Recognition of an HxlR family regulator by a minibinder

A tryptophan, with its broad aromatic ring, is the most distinctive residue of this site on an HxlR family transcriptional regulator from Bacteroidota. All structures and binding effects described here are computed, and none is measured.

Target sequence: MKTIGSRSTCPVGYTLDVFGDKWTLLLLRDMIFGDKNSWLEWRASDEHIAPSVLSDRVSLLLDENYLIKKVSESNASKFLYYLTDKGLDLIPLMVELMEFGCKYNPKGGSAYWMKKIEASKKKTIQELYEKMLAARREAFPVT

The starting binder has 65 residues and no reliably predicted position on the target. Its sequence is: RIEFLEKEYENPEGLIIDAYLYAKKRGLSEEQIKKLTEKLEPFIKGEEDSLEKMKEVLKEVFEKI

A model of the two together, with the target as the first chain:
């Protein structure tokens, strides 16, 4: 597990300590753009993340309060994971990554997401935020 | 001796995650991780959900290393 905040006080340095590897960012891509919120779904990604790497990254995101988890009501053998308020703040960052990738990798571009972002980046971010928050509120209702 | 095996788990996934974290702590090679995954496959797929059986399998795997 990576040590966070030990290298410098630079805000970019801090951010890199949390998200400065491709596996964390690919997990967030799968959650935000792929609507995947389970360990098994992330394991099935095209990049073939090793289970030890996935487990390490999930544990980091839980420990740092970017994710919360709940035992699945449909399958008690697994967890479902949701973005916290802190985790939801990552949505604008991931949209910027998607836009950059679509611009400079035309073969790998997601036409769907590029169209949405080109029409309105602000609206795209807001819709993703509201979708992810609504899913979390349904899983963790305030009582 | 192997502390994570003494924990109580809500479900197999929690134990699977801890097994891989422990494997990383122990410095298991890619080949050893592959073998661990093969042993855990029934539990990963949900074909087996006995936490007791999982702990027995994990104890055998990690004691041989």

Each trial edits the binder and is compared with the reference, the best design so far.

1. Under the P12Q variant, interaction with the target is predicted to be strongly favoured. The binder now takes a defined pose, with its Gln12, in the first helix, against target Ser77. Glutamine restores the backbone NH that proline lacks and may let this segment fit the target's loop. The variant becomes the reference.

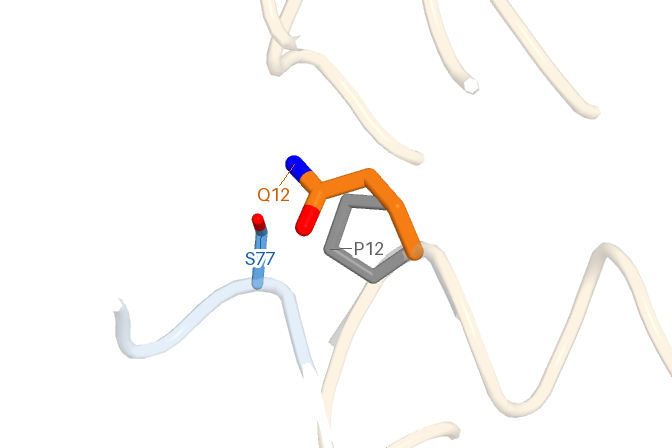
P12Q beside target Ser77, with the old side chain in gray, the new in orange and target residues in blue. The close-ups each come from a single predicted structure, whose polar contacts are dashed; the description keeps to bonds found in a majority of the models.

2. Introduced into the reference, E10Q produces no net change in predicted binding. Glutamate and glutamine at this loop position both lie against target Val71 and Phe79, so the charge seems dispensable. The reference keeps Glu10.

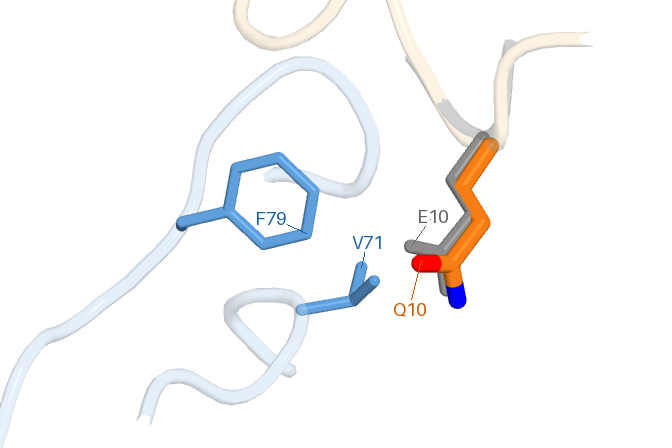
E10Q with target Val71 and Phe79.

3. Applied to the reference, Q32E is predicted to be binding-neutral. Neither side chain at this position in the second helix makes lasting contact with the target, which probably explains the indifference. The edit is not retained.

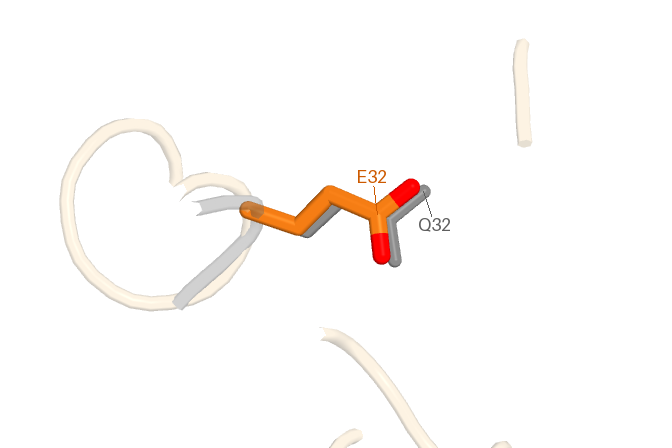
Q32E, with no target residue near enough to draw.

4. With Y20K/L21W, the predicted affinity falls steeply. In the reference's first helix, Tyr20 rests on target Trp39, Pro51 and Ser52, and Leu21 on target Asp56 and Ser59. The variant has no dependable pose. Removing an aromatic face or adding bulk beside it could each be responsible, and both edits are dropped.

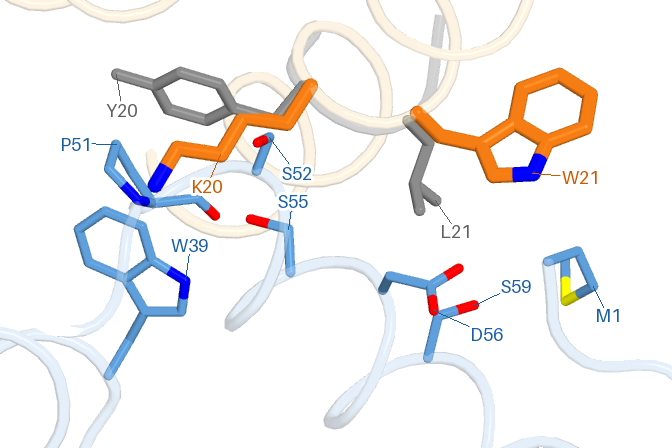
Y20K/L21W laid onto the reference pose, with target Trp39, Pro51, Ser52, Asp56 and Ser59.

5. E10Q/E13Y is predicted to be a large regression from the reference. The defined pose disappears. Binder Glu13, in the first helix, ordinarily touches target Trp39, Lys78 and Phe79, and hydrogen-bonds to Tyr81 and the Phe79 backbone, while its own backbone bonds to that of Ser77. Since E10Q alone is neutral, the likely cause is that tyrosine cannot reproduce this network. The reference stands.

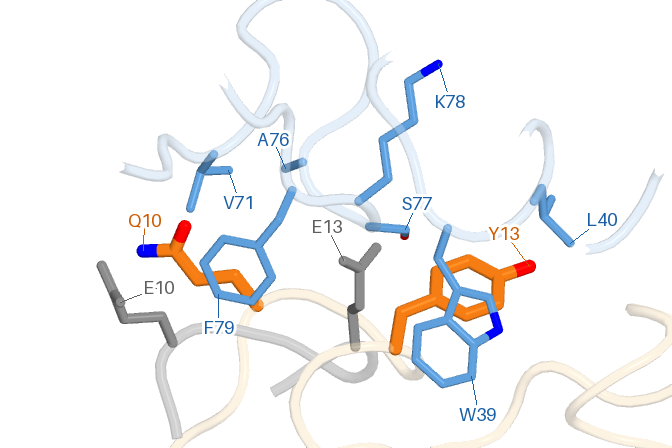
E10Q/E13Y with target Trp39, Val71, Ser77, Lys78 and Phe79.

6. Under E10P/I17L, the modelled interaction is disfavoured. Binder Pro10 still meets target Val71 and Phe79, but Leu17, in the first helix, keeps only Ser55 and loses isoleucine's contact with Trp39. Binder Gln12 and Glu13 also lose contacts with the Ser77–Lys78 loop, and new packing elsewhere evidently fails to compensate. Altered branching or a stiffened binder loop could be responsible. Neither edit is kept.

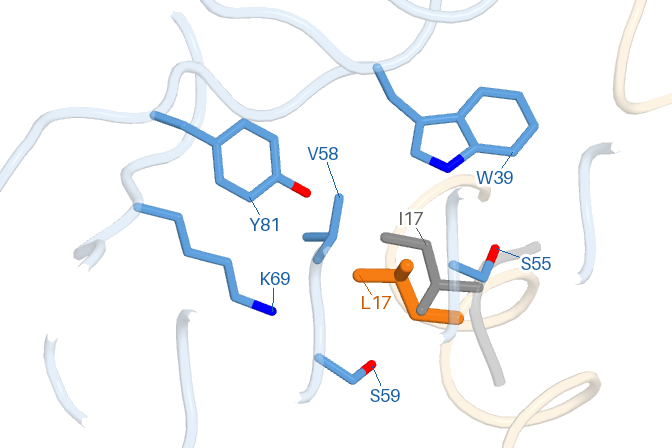
I17L with target Trp39 and Ser55 among its neighbours.

7. Introduced into the reference, K24I/E48D produces a large gain in predicted binding. Binder Lys24, in the first helix, forms a salt bridge with target Asp56 but lies near the like charge of Arg57. Ile24 gives up both and packs against target Ser52 and Asp56. Elsewhere, binder Gln12 gains a hydrogen bond to Ser77, Tyr20 reaches Ser55 and Ile44 meets Trp39. Binder loop residue 48 makes no persistent contact in either form, so better packing and relieved repulsion at 24 are plausible causes, though that edit is not tested alone. Both edits enter the reference.

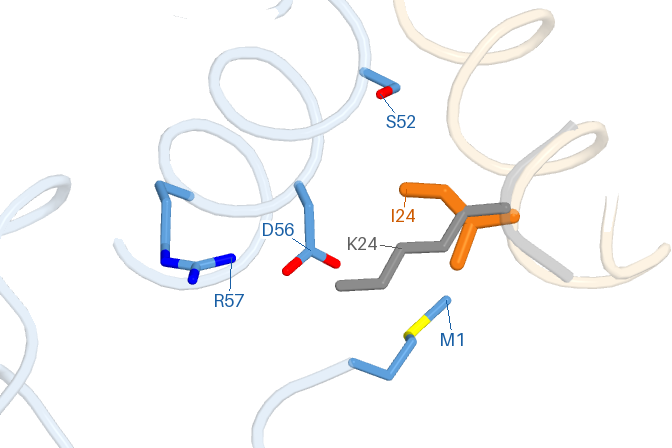
K24I with target Ser52, Asp56 and Arg57.

8. Applied to the reference, Q12L/E13L strongly disfavours predicted binding. No clear pose survives. Leucine side chains cannot make the hydrogen bonds that binder Gln12 and Glu13 offer to target Ser77, Phe79 and Tyr81, which may explain the combined loss. The pair is discarded.

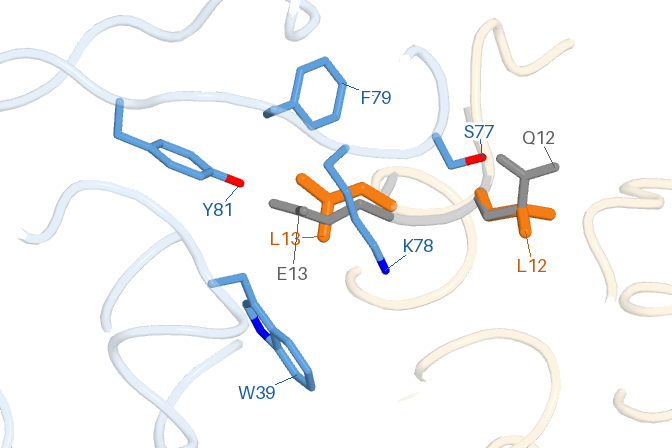
Q12L/E13L laid onto the reference pose, with target Trp39, Ser77, Lys78, Phe79 and Tyr81.

9. With Q12H/I17V, the computed affinity falls. Binder His12 only grazes target Ser77, without glutamine's hydrogen bond. The shorter Val17 retains target Ser55 but misses Trp39, as leucine does, and binder Tyr20 slips off Ser55. Either edit could account for the decline, and neither is adopted.

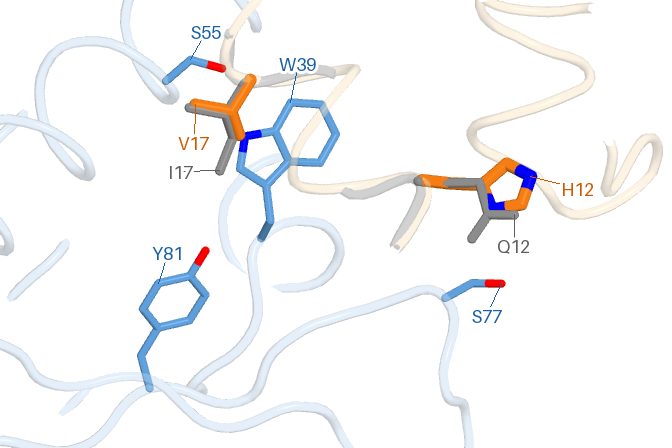
Q12H/I17V with target Trp39, Ser55 and Ser77.

10. E13F/I24T marks a severe predicted regression from the reference. The binder's placement becomes uncertain. Phenylalanine lacks the carboxylate with which Glu13 bonds to the target, and threonine offers less nonpolar surface to target Ser52 and Asp56. Every replacement of Glu13 accompanies a lost pose, although always alongside another edit. The reference is unchanged.

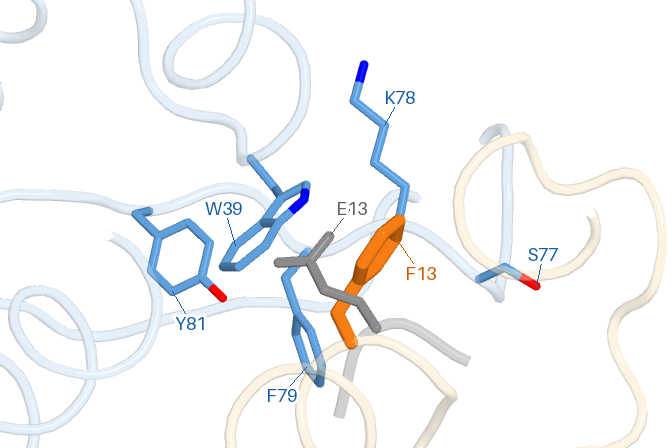
E13F with target Trp39, Ser77, Lys78, Phe79 and Tyr81.

11. Under the N11Y variant, interaction is predicted to be sharply disfavoured. Asn11, in the binder's loop, hydrogen-bonds to the backbone of target Ala76 and Lys78 and nestles against Ser77, Lys78 and Phe79. Tyrosine touches Val71, Ala76 and Phe79 but makes none of those bonds, and binder Glu10, Gln12 and Tyr20 lose contacts too. A small amide apparently suits this exposed backbone better than a ring. Asn11 stays.

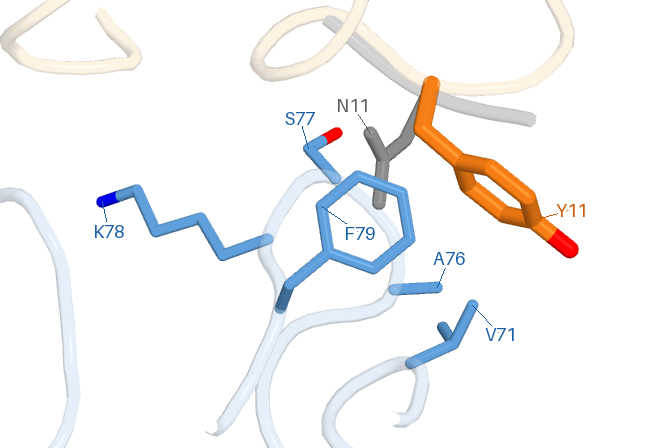
N11Y with target Val71, Ala76, Ser77, Lys78 and Phe79.

12. Introduced into the reference, L21D produces a heavy loss in predicted binding. Binder Leu21 lies against target Asp56 and Ser59, whereas the variant finds no settled pose. Aspartate would shrink the packing surface and bring negative charge up to Asp56. Leucine remains.

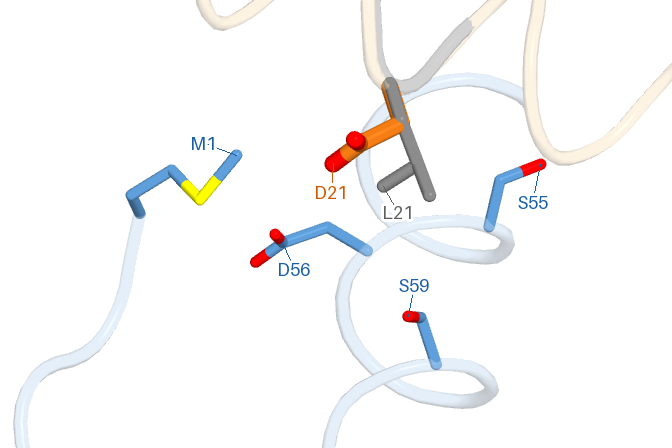
L21D laid onto the reference pose, with target Ser55, Asp56 and Ser59.

13. Applied to the reference, E10A/N11Y greatly disfavours modelled binding. N11Y is damaging alone but retains a pose, which is now lost. Trimming binder Glu10 may remove further support at target Val71 and Phe79. Both edits are set aside.

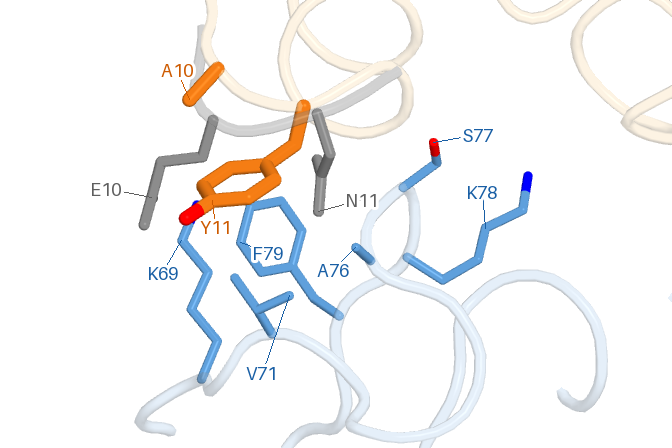
E10A/N11Y with target Val71, Ala76, Ser77, Lys78 and Phe79.

14. With I33H/E41W, affinity is expected to fall. In the binder's second helix, His33 scarcely reaches target Ser52, on which isoleucine packs. Binder Trp41 gives up glutamate's salt bridge with target Arg43 and finds no stable partner, while Tyr20 loses target Ser55. The effects of the two edits cannot be separated here, and neither is carried forward.

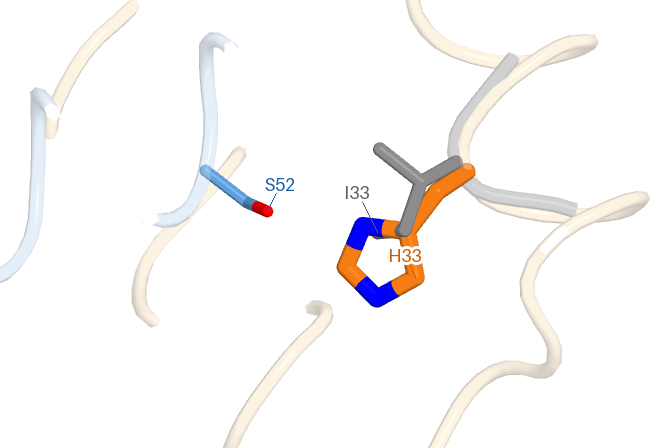
I33H with target Ser52.

15. I16E is a predicted regression from the reference. Ile16, in the binder's first helix, packs on target Trp39, which glutamate only brushes. The Gln12 hydrogen bond to Ser77, the Ile24 contact with Asp56 and the Glu41 bridge to Arg43 also disappear. A charged group is probably a poor partner for the indole face, so Ile16 stays.

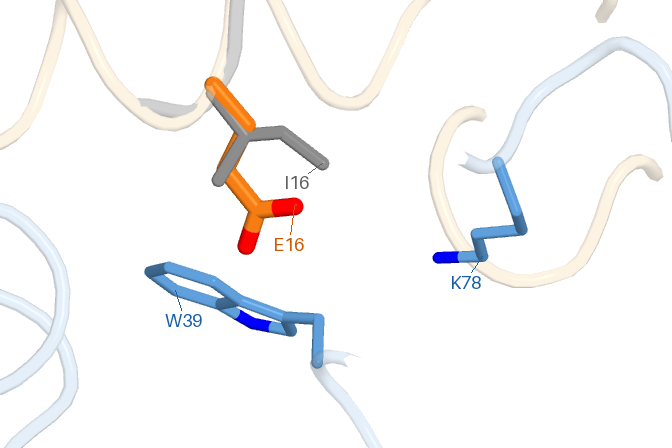
I16E with target Trp39 and Lys78.

16. Under E41D, the predicted interaction is essentially unaffected. The binder's shorter aspartate loses the salt bridge with target Arg43 at no evident cost. That bridge therefore seems to contribute little, and its loss alone is unlikely to explain trial 14. The reference keeps Glu41.

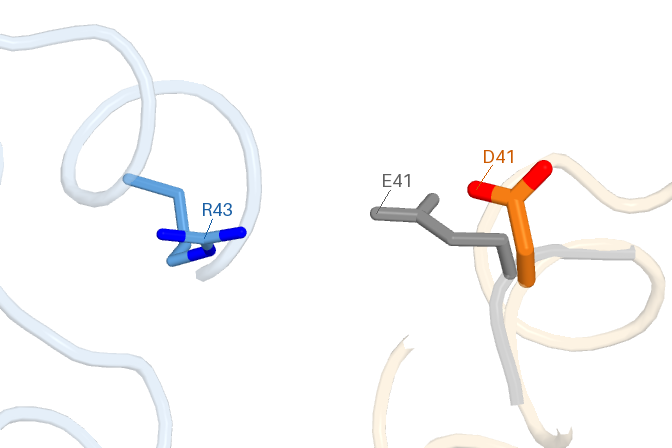
E41D with target Arg43.

The best design is that of trial 7, carrying P12Q, K24I and E48D. Its interface is confidently modelled, and it is predicted to bind far better than the starting design.

Final sequence: RIEFLEKEYENQEGLIIDAYLYAIKRGLSEEQIKKLTEKLEPFIKGEDDSLEKMKEVLKEVFEKI

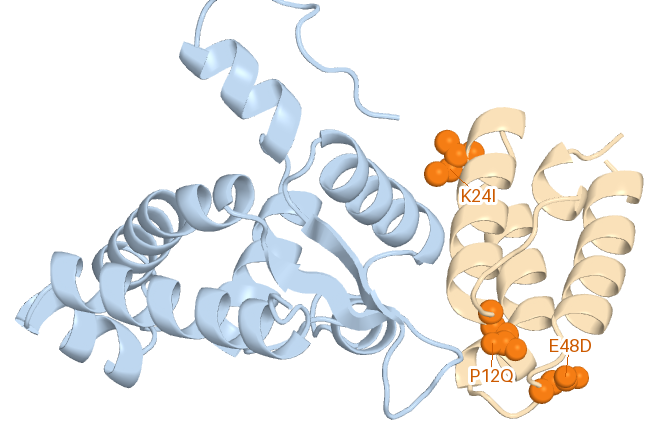
The final complex, with the target in pale blue, the binder in pale orange and side chains changed from the start as orange spheres.

The predictions favour a binder that pairs hydrogen bonding with close nonpolar packing. Along target residues Ala76 to Phe79 and at Tyr81, they favour the polar set of binder Asn11, Gln12 and Glu13. Around target Trp39 they favour isoleucines at binder positions 16 and 17 and the ring of Tyr20. Along target Ser52 to Ser59 they favour aliphatic side chains, namely Leu21, Ile24 and probably Ile33. The evidence is most direct at positions 11, 12, 16 and 21, where single edits change the outcome. Charge at 10 or 32 and the salt bridge at 41 seem to matter little. The predictions argue against proline at 12, aromatic or greasy replacements at 11 to 13, acids at 16 or 21, and probably lysine at 24, close to target Arg57.